Researcher: The target is Activator of Hsp90 ATPase homologue 1/2-like C-terminal domain-containing protein, from Actinomycetota.

Target sequence: MTRSVELDAAPAAVWDALTEDALLGEWLADEVELEAEPGGEIVCRYADGEERRGEVELVEEAERLAWSWWRGDDAGPSRVELVLDPVAEGTRLTVIETQSPVLETGALRATGPLLIAGAHGTDWGPPLARLRAAVRLVLA

Starting antibody Fv, numbered sequentially along each chain: VH: EVKLLESGGGLVKPGGSLKLSCTASGIPLKKHGMSWVRQIPEKRLEWVASIRRSGEIDYPDSVAGRFTISRDNVRNILYLQMSSLRSEDTALYYCARGGAFSYWGQGTLVTVSS VL: DIVMTQAAFSNPVTLGTSASISCRSTKSVNPNNFNAKFYWYLQKPGQSPQLLIYQISKRYSGVPNRFSSSGSGTDFTLRISRVEAEDVGVYYCAQRFDFPTTFGGGTKLEIK

Predicted starting complex, target first:
């Protein structure tokens, strides 16, 4: 899945909204804990009790952020990549989410129930709309 | 201006105990996974303990049951409590940030000798 | 445990030329893994290790582009183009493919 949104802020300001826990909590999930370093943790908690946990894979300041995450159920992992491109009036943010193969070792759970067949993915429309709104408030 | 400064190393007899500290500045420890890695002088590096941001802790078999990693998020200090020390635990002990060990302190020397 | 093997010394190099450092693991990296947990570190004389490369080939922040890394299967290579005096030190590979994390024995880069 790939989606883009154009944001009315410079890449550095957008980067803060992608890497600061308080700002992430305005758009990505209800609570977010992000360690923005390779091998760092990401935890997203939602009002319905859903929780996603994962590991940060790529950090290129103001250019690119990537992580892999699992839901708290049998869903297979997916990889999320956020790409920032400067444009004349701000930043184009592109979200790429791809379904990952079987998990590698590390802090993530090594085993679980059998991975289920079926589509797994995030509807990025609503979160990106919230991000665009939050970025406009900063520019006000 | 991240700084990690280890302390608490010294000379100790086999079977003894020692508690190492890693004082962090410029970085809130509560937001980061942290590890201890040791180096036999100018040779091998060996991972010895990790605590993730979530609090999950891991040790290799070589130190499991003898070493305990902990942290004080208010004082911003990472600890390594070592017990039942052996001569093979003699090393320079570093604290390091993150799963990729993206930043390392200066190290504190532990010598286990009779 | 996964064993990471490095030669203890590189061939001495002339300043401004290229150097290569090899690392071999006892377990093959999965080619379908997006996040291959393989790293290179440099320990300069009298200093602590510093991260150079993560994810096999990604340079950490502030690392000059004359450093590059590649690898697949069990074989990994760090390359340094235009070697500078500040590149002297011991280079360690490390893996987090499988628990526990393990490091190579280090390769000392020497200037001729």
């Amino acid at each position: 899945m790939t989606r883009s949104v154009e944001l009315d802020a410079a890449p550095a300001a957008v980067w803060d909204a992608l890497t600061e826990d308080a700002l992430l909590g305005e758009w990505l999930a209800d609570e977010v804990e992000l360690e923005a370093e390779p091998g760092g943790e990401i935890v997203c908690r939602y009002a319905d009790g859903e929780e996603r946990r994962g590991e940060v894979e790529l950090v290129e300041e103001a250019e690119r952020l990537a992580w892999s995450w699992w839901r708290g159920d049998d869903a297979g992992p997916s990889r999320v990549e956020l790409v920032l491109d400067p444009v004349a009036e701000g930043t184009r943010l592109t979200v790429i989410e791809t379904q990952s193969p079987v998990l590698e070792t590390g802090a993530l759970r090594a085993t679980g129930p059998l991975l289920i067949a079926g589509a797994h993915g995030t509807d990025w429309g609503p979160p990106l709309a919230r991000l665009r709104a939050a970025v406009r408030l900063v520019l006000a | 201006e991240v700084k990690l400064l280890e302390s608490g190393g010294g000379l100790v007899k086999p079977g003894g105990s020692l508690k190492l500290s890693c004082t962090a500045s410029g970085i809130p420890l509560k937001k980061h996974g942290m590890s201890w890695v040791r180096q036999i002088p100018e040779k091998r590096l060996e991972w010895v303990a990790s605590i993730r941001r979530s609090g999950e802790i891991d040790y290799p078999d070589s130190v499991a049951g003898r070493f305990t990693i902990s942290r004080d998020n208010v004082r911003n200090i990472l600890y390594l409590q070592m017990s039942s020390l052996r001569s093979e635990d003699t090393a320079l002990y570093y604290c390091a940030r993150g799963g990729a060990f993206s930043y390392w302190g200066q190290g504190t020397l532990v010598t286990v000798s009779s | 445990d996964i064993v990471m093997t490095q030669a203890a010394f590189s061939n001495p190099v002339t300043l401004g030329t290229s150097a290569s450092i090899s690392c071999r693991s006892t377990k093959s990296v999965n080619p379908n893994n997006f996040n291959a947990k393989f790293y290179w570190y440099l320990q300069k004389p009298g200093q602590s290790p510093q991260l150079l490369i993560y994810q096999i080939s990604k340079r950490y922040s502030g690392v000059p582009n004359r450093f590059s890394s590649s690898g697949s299967g069990t074989d990994f290579t760090l390359r340094i183009s235009r070697v500078e005096a500040e590149d002297v030190g011991v280079y360690y590979c490390a893996q987090r493919f499988d628990f526990p994390t393990t490091f190579g024995g280090g390769t000392k880069l020497e200037i001729k």

Modeller: All structures and outcomes here come from computation, and none is measured by experiment.

Researcher: The first trial is light-chain N32L, in CDR-L1. How does it fare?

Modeller: It comes out about level in the prediction, so the starting design remains the parent, our running best. Asn32 only grazes target Pro101, while leucine rests against it. Elsewhere, heavy-chain Arg53 loses its hydrogen bond to the backbone of target Leu34, which may offset the added nonpolar contact.

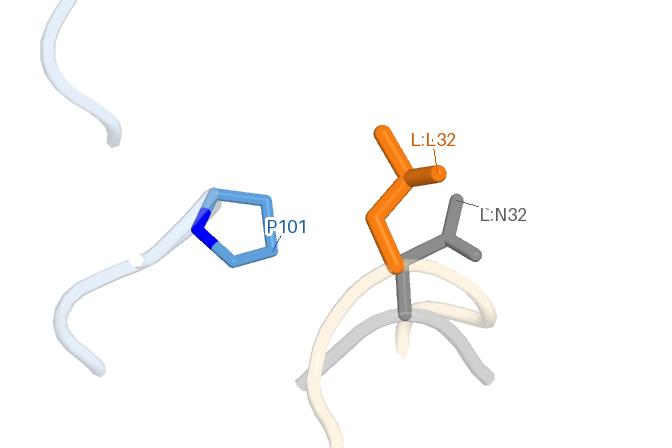
Light-chain N32L beside target Pro101, with the old side chain gray, the new one orange and target residues blue. The close-ups each come from a single predicted structure, whose polar contacts are dashed; the text goes by what most predictions agree on, which may be fewer bonds.

Researcher: What about heavy-chain G33S, in CDR-H1?

Modeller: That comes out behind and is dropped. Serine keeps glycine's backbone hydrogen bond to target Glu35 and adds another, but the pose shifts. Light-chain Asn33 loses target Glu104, and light-chain Tyr54 loses its hydrogen bond to the backbone of target Val59. The local gain seems to cost more across the interface.

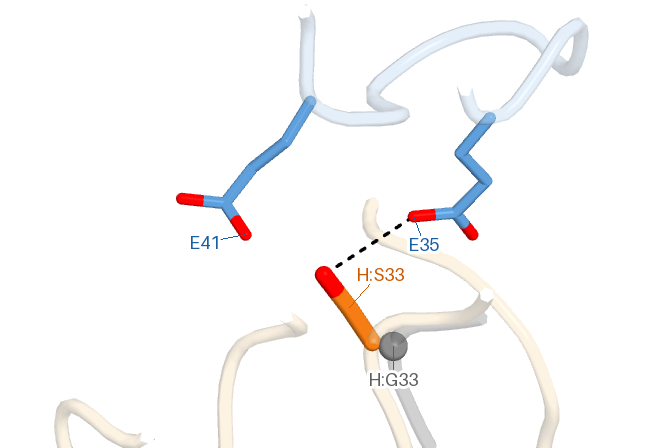
Heavy-chain G33S with target Glu35 and Glu41.

Researcher: Next is heavy-chain H32V, with light-chain F34I and Y54T.

Modeller: The combination falls far behind, and the parent stays. In the parent, heavy-chain His32 lies against target Glu35, light-chain Phe34 against target Arg79 and Ser100, and the light-chain framework residue Tyr54 against target Pro38 and Leu58. The variant cannot be placed reliably. Trading three rings for smaller branched side chains probably removes contact surface, but no single mutation can be blamed.

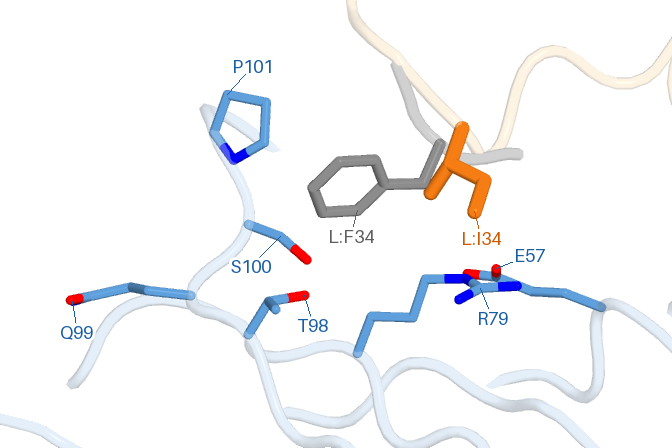
Light-chain F34I overlaid on the parent's pose, with target Glu57, Arg79, Thr98, Gln99, Ser100 and Pro101.

Researcher: And heavy-chain S54D and R97Y, plus light-chain N32H?

Modeller: These land far behind, with no dependable pose, and are discarded. Heavy-chain Ser54 in CDR-H2 hydrogen-bonds to target Glu41, which aspartate could repel. Heavy-chain Arg97 in CDR-H3 forms a salt bridge with target Glu37, which tyrosine cannot. Light-chain Asn32 has little contact to lose. The charge changes are plausible causes, though neither is isolated.

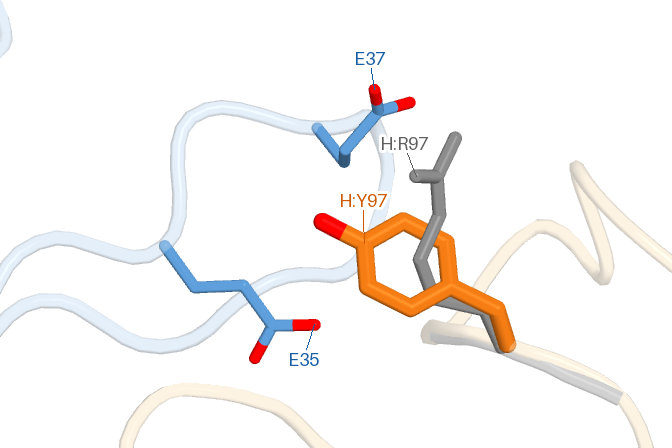
Heavy-chain R97Y overlaid on the parent's pose, with target Glu35 and Glu37.

Researcher: What does heavy-chain G99P do in CDR-H3?

Modeller: It comes out ahead in the prediction and becomes the parent. Glycine only brushes target Pro38 and Gly39, whereas proline settles against target Gly39 and Gly40. Those glycines leave backbone exposed for a compact ring to cover, and proline may also stiffen the antibody loop. The gain comes despite a shift in pose that costs the hydrogen bonds from heavy-chain Ser54 to target Glu41 and from light-chain Asn33 to target Glu104.

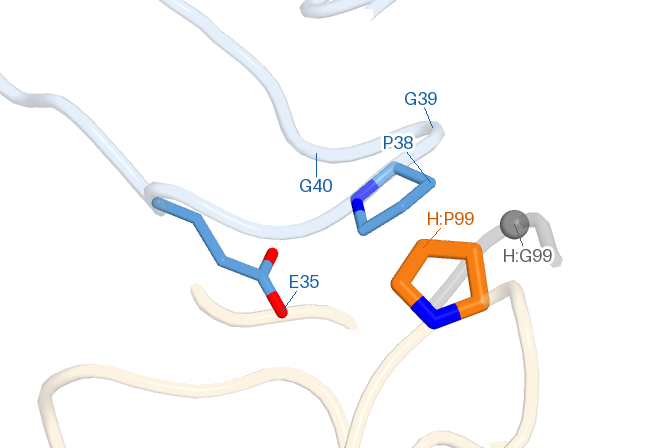
Heavy-chain G99P with target Glu35, Pro38, Gly39 and Gly40.

Researcher: How about light-chain I56A, in CDR-L2?

Modeller: The prediction puts it behind, so isoleucine stays. Neither residue has a lasting contact with the target, so contacts don't explain this. Isoleucine may support the loop's shape.

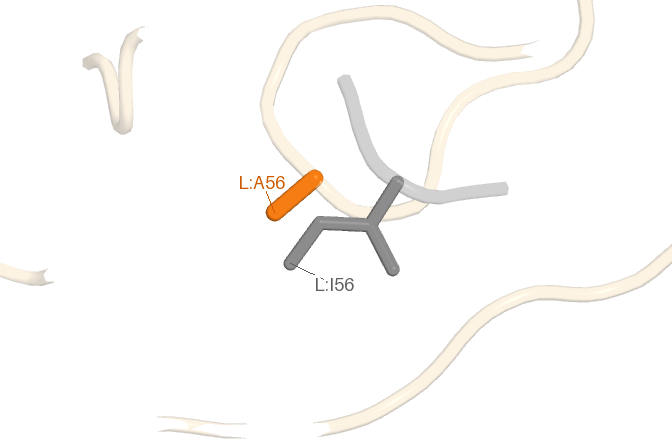
Light-chain I56A, with no target residue close enough to draw.

Researcher: And heavy-chain E56I, in CDR-H2?

Modeller: It finishes roughly even and isn't kept. Neither side chain consistently reaches the target, and removing this negative charge makes no evident difference.

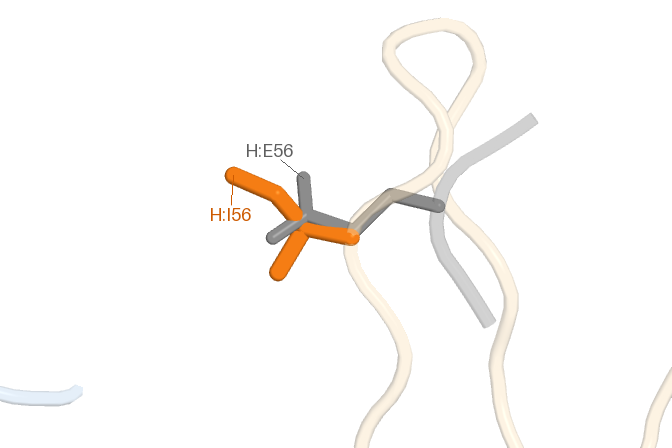
Heavy-chain E56I, with no target residue close enough to draw.

Researcher: What happens with light-chain K37Y, in CDR-L1?

Modeller: It comes out far behind, leaving the parent unchanged. Lys37 forms a salt bridge with target Glu55, and the tyrosine variant has no trustworthy pose. Losing the charge pair may matter in this parent, but there are no new contacts to judge by.

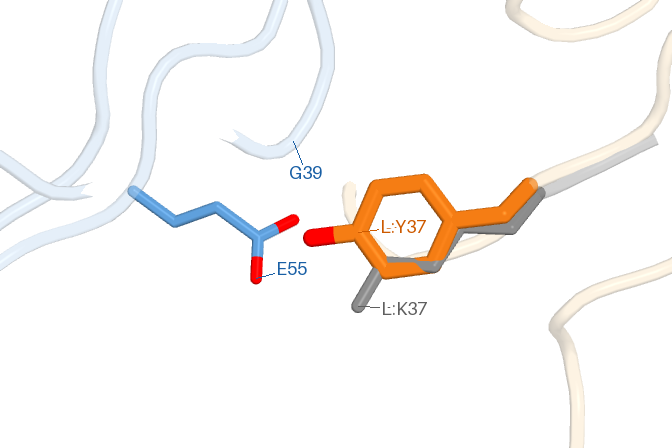
Light-chain K37Y overlaid on the parent's pose, with target Gly39 and Glu55.

Researcher: Next comes light-chain K58Y, in CDR-L2.

Modeller: This one moves ahead and is carried forward. Both residues lie against target Leu58, but an aromatic ring plausibly covers a leucine better than a flexible lysine does. Heavy-chain His32 also gains contact with target Glu37, and light-chain Arg96 regains a salt bridge with target Glu55, so some benefit may be indirect.

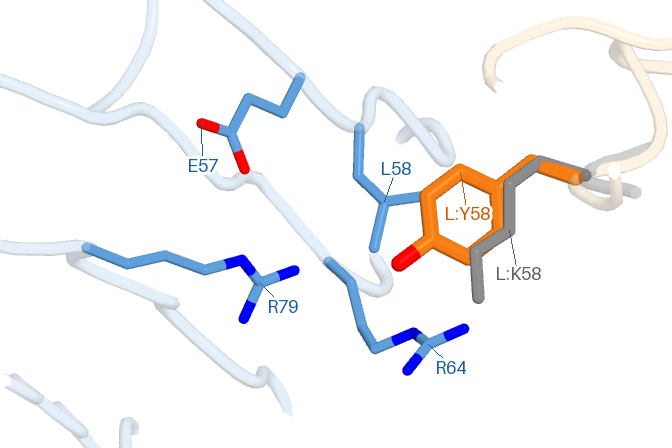
Light-chain K58Y with target Glu57, Leu58, Arg64 and Arg79.

Researcher: What does light-chain K37Y do on this parent?

Modeller: Here it comes out about level, and it isn't adopted. Tyrosine replaces the salt bridge to target Glu55 with a hydrogen bond and rests against that residue. The two parents differ only by light-chain K58Y, which may steady the interface enough to tolerate the exchange.

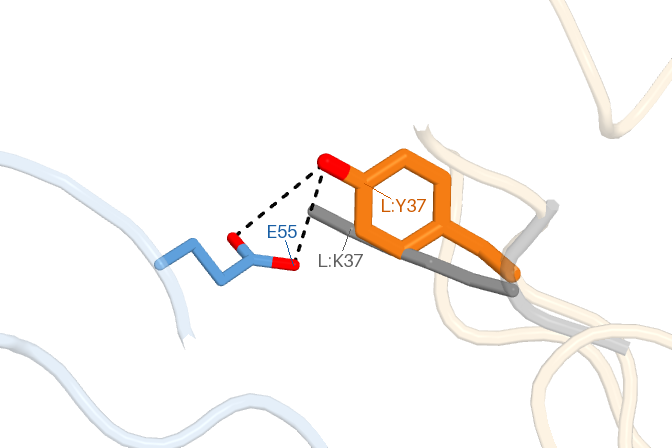
Light-chain K37Y with target Glu55.

Researcher: And light-chain P31D, K37Y and F99L together?

Modeller: The trio comes out ahead, and all three enter the parent. Tyr37 again leans on target Glu55 and hydrogen-bonds to it. In CDR-L1, Pro31 skims target Glu104 and Thr105, while aspartate makes no persistent contact. Neither does phenylalanine or leucine at position 99 in CDR-L3. However, light-chain Asn33 gains target Pro77, and light-chain Phe34 gains target Pro101, suggesting that CDR-L1 seats better. Since K37Y alone is level, the gain appears to need at least one of the other two, but we can't say which.

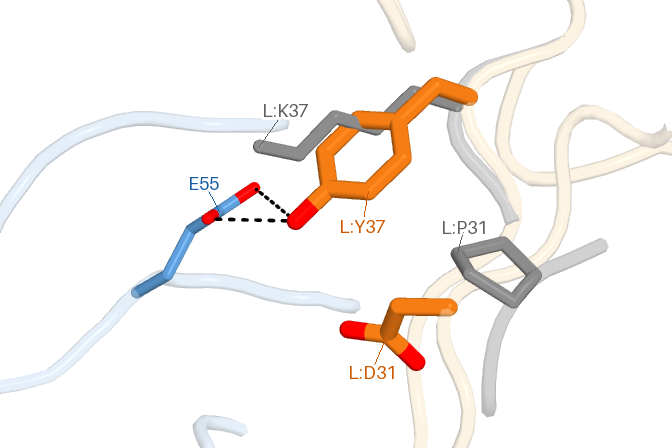
Light-chain K37Y and P31D with target Glu55.

Researcher: What about heavy-chain R53G, A100F and S102N?

Modeller: The prediction places them far behind, and none is kept. In the parent, Arg53 in CDR-H2 forms a salt bridge with target Asp21 and hydrogen-bonds to the backbone of target Leu34. In CDR-H3, Ala100 touches target Pro38 and Ser102 hydrogen-bonds to target Glu37. The variant has no convincing pose. Glycine removes the arginine's reach and the larger residues may crowd CDR-H3, but these effects can't be separated.

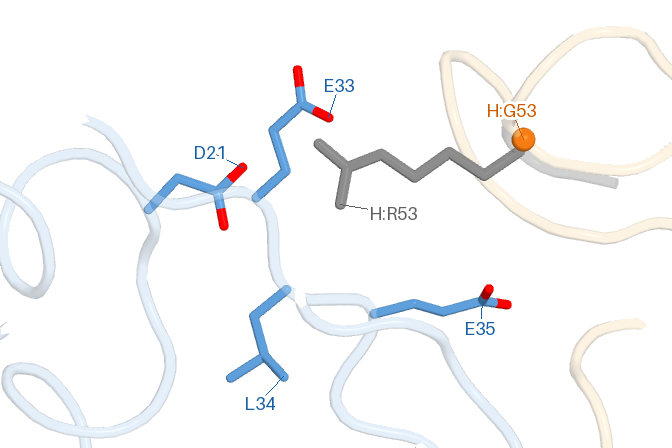
Heavy-chain R53G overlaid on the parent's pose, with target Asp21, Glu33, Leu34 and Glu35.

Researcher: How does light-chain Y37F fare?

Modeller: Far behind, so tyrosine stays. Phenylalanine still lies against target Glu55 but lacks the hydroxyl that hydrogen-bonds to it. Light-chain Asn33 also loses its contact with target Pro77 and its hydrogen bond to target Ser100. Glu55 seems to need a polar partner here, which lysine or tyrosine can supply.

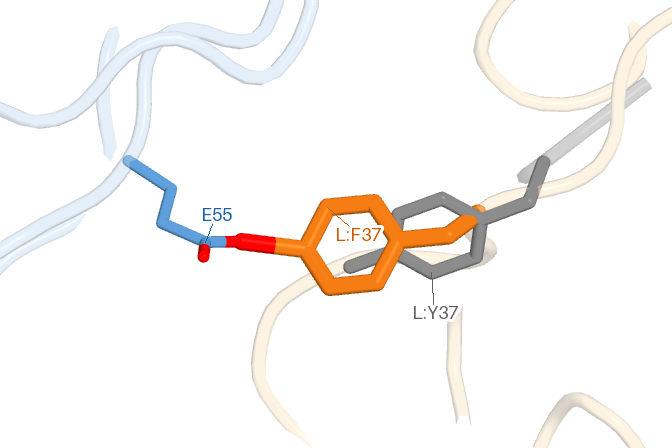
Light-chain Y37F with target Glu55.

Researcher: And heavy-chain R53I, R97Q and G98S?

Modeller: That set also comes out far behind and is dropped. It removes the arginines that pair with target Asp21 and Glu37, and adds a side chain where Gly98 just skirts target Glu35. No reliable pose emerges. Losing two positive charges against an acidic surface is a likely cause, though each mutation's share is unknown.

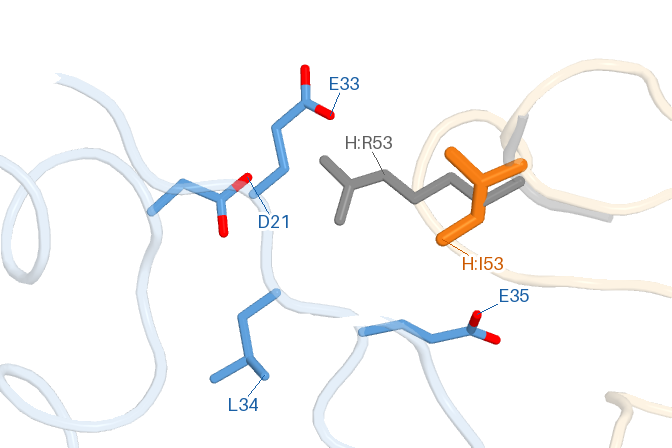
Heavy-chain R53I overlaid on the parent's pose, with target Asp21, Glu33, Leu34 and Glu35.

Researcher: What happens with light-chain Y58H?

Modeller: It ends up about even, and the parent is retained. In this parent, Tyr58 lies against target Glu57 and Leu58 and hydrogen-bonds to Glu57. Histidine keeps only the Leu58 contact, which suggests that a ring over the leucine matters more than the hydrogen bond.

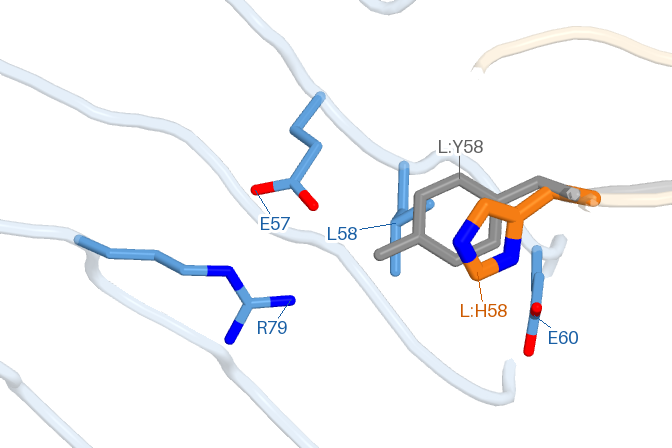
Light-chain Y58H with target Glu57, Leu58, Glu60 and Arg79.

Researcher: How about heavy-chain R53W?

Modeller: Tryptophan comes out behind and isn't kept. It spreads over target Glu33, Glu35 and Glu41, hydrogen-bonding to the last, but gives up arginine's bonds to target Asp21 and the Leu34 backbone. Heavy-chain Lys31 picks up a salt bridge with Asp21, apparently without making up the loss. A large, mostly nonpolar ring may suit this acidic patch less well.

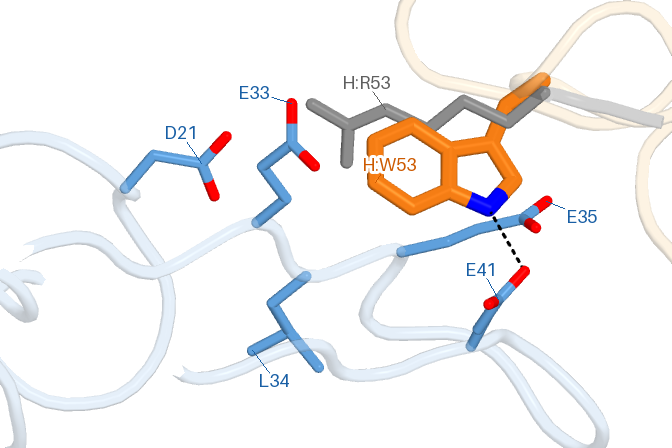
Heavy-chain R53W with target Asp21, Glu33, Leu34, Glu35 and Glu41.

Researcher: And heavy-chain R53Y and E56I, with light-chain S57T?

Modeller: They come out about level, so the parent stands. Tyrosine trades arginine's bonds for a hydrogen bond to target Asp21 and contact with target Glu33, Leu34 and Glu35. Heavy-chain Lys31 gains bonds to Asp21 and the Leu34 backbone, and heavy-chain Ser54 regains its hydrogen bond to target Glu41, while heavy-chain Ala100 loses target Pro38. The other two positions stay out of steady contact before and after. Keeping a direct bond to Asp21 may help tyrosine, but it isn't tested alone.

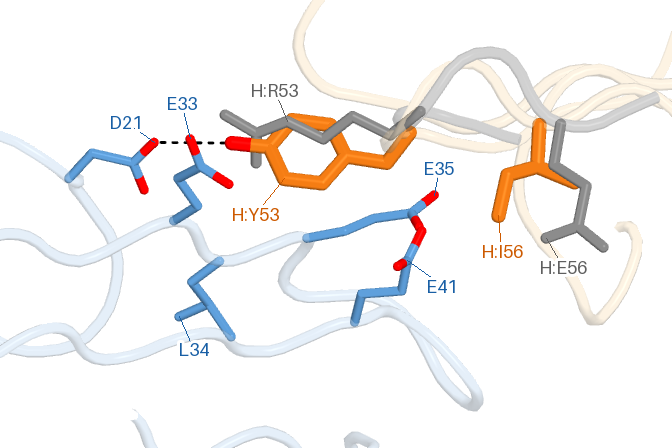
Heavy-chain R53Y and E56I with target Asp21, Glu33, Leu34, Glu35 and Glu41.

Researcher: Which design is best overall?

Modeller: The one carrying heavy-chain G99P and light-chain P31D, K37Y, K58Y and F99L. It comes out far ahead of the start in the prediction, and its interface is modelled with confidence.

Final sequence: VH: EVKLLESGGGLVKPGGSLKLSCTASGIPLKKHGMSWVRQIPEKRLEWVASIRRSGEIDYPDSVAGRFTISRDNVRNILYLQMSSLRSEDTALYYCARGPAFSYWGQGTLVTVSS VL: DIVMTQAAFSNPVTLGTSASISCRSTKSVNDNNFNAYFYWYLQKPGQSPQLLIYQISYRYSGVPNRFSSSGSGTDFTLRISRVEAEDVGVYYCAQRFDLPTTFGGGTKLEIK

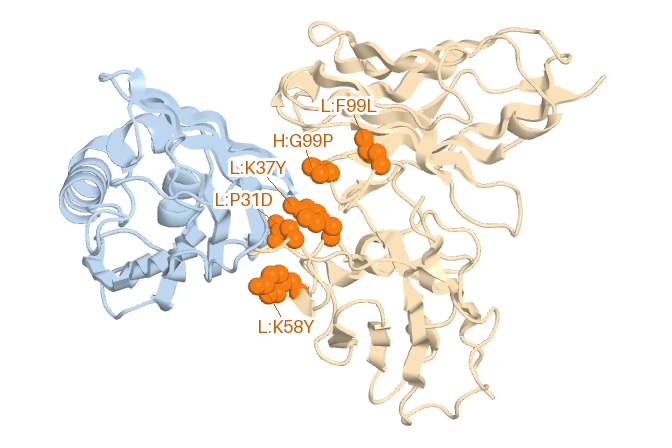
The whole final complex, with the target pale blue, the antibody pale orange and side chains that differ from the start as orange spheres.

Researcher: What does this target want from a binder?

Modeller: The predictions favor positive or hydrogen-bonding partners for its acidic residues. Heavy-chain Arg53 meets target Asp21, heavy-chain Arg97 and Ser102 meet target Glu37, and light-chain Tyr37 meets target Glu55. Compact residues suit the target's Pro38 to Gly40 stretch, covered by heavy-chain Pro99 and Ala100, and heavy-chain Gly33 binds target Glu35 through its backbone.

They also favor light-chain rings, with Tyr54 over target Pro38 and Leu58, tyrosine or histidine at position 58 over the same leucine, and Phe34 across the target patch that includes Pro77, Arg79 and Pro101. Support for Phe34, Tyr54, Arg97, Ala100 and Ser102 rests only on contacts and combined mutations.

The predictions argue against phenylalanine at light-chain 37, alanine at light-chain 56, serine at heavy-chain 33 and tryptophan at heavy-chain 53, and against replacing several contact residues at once.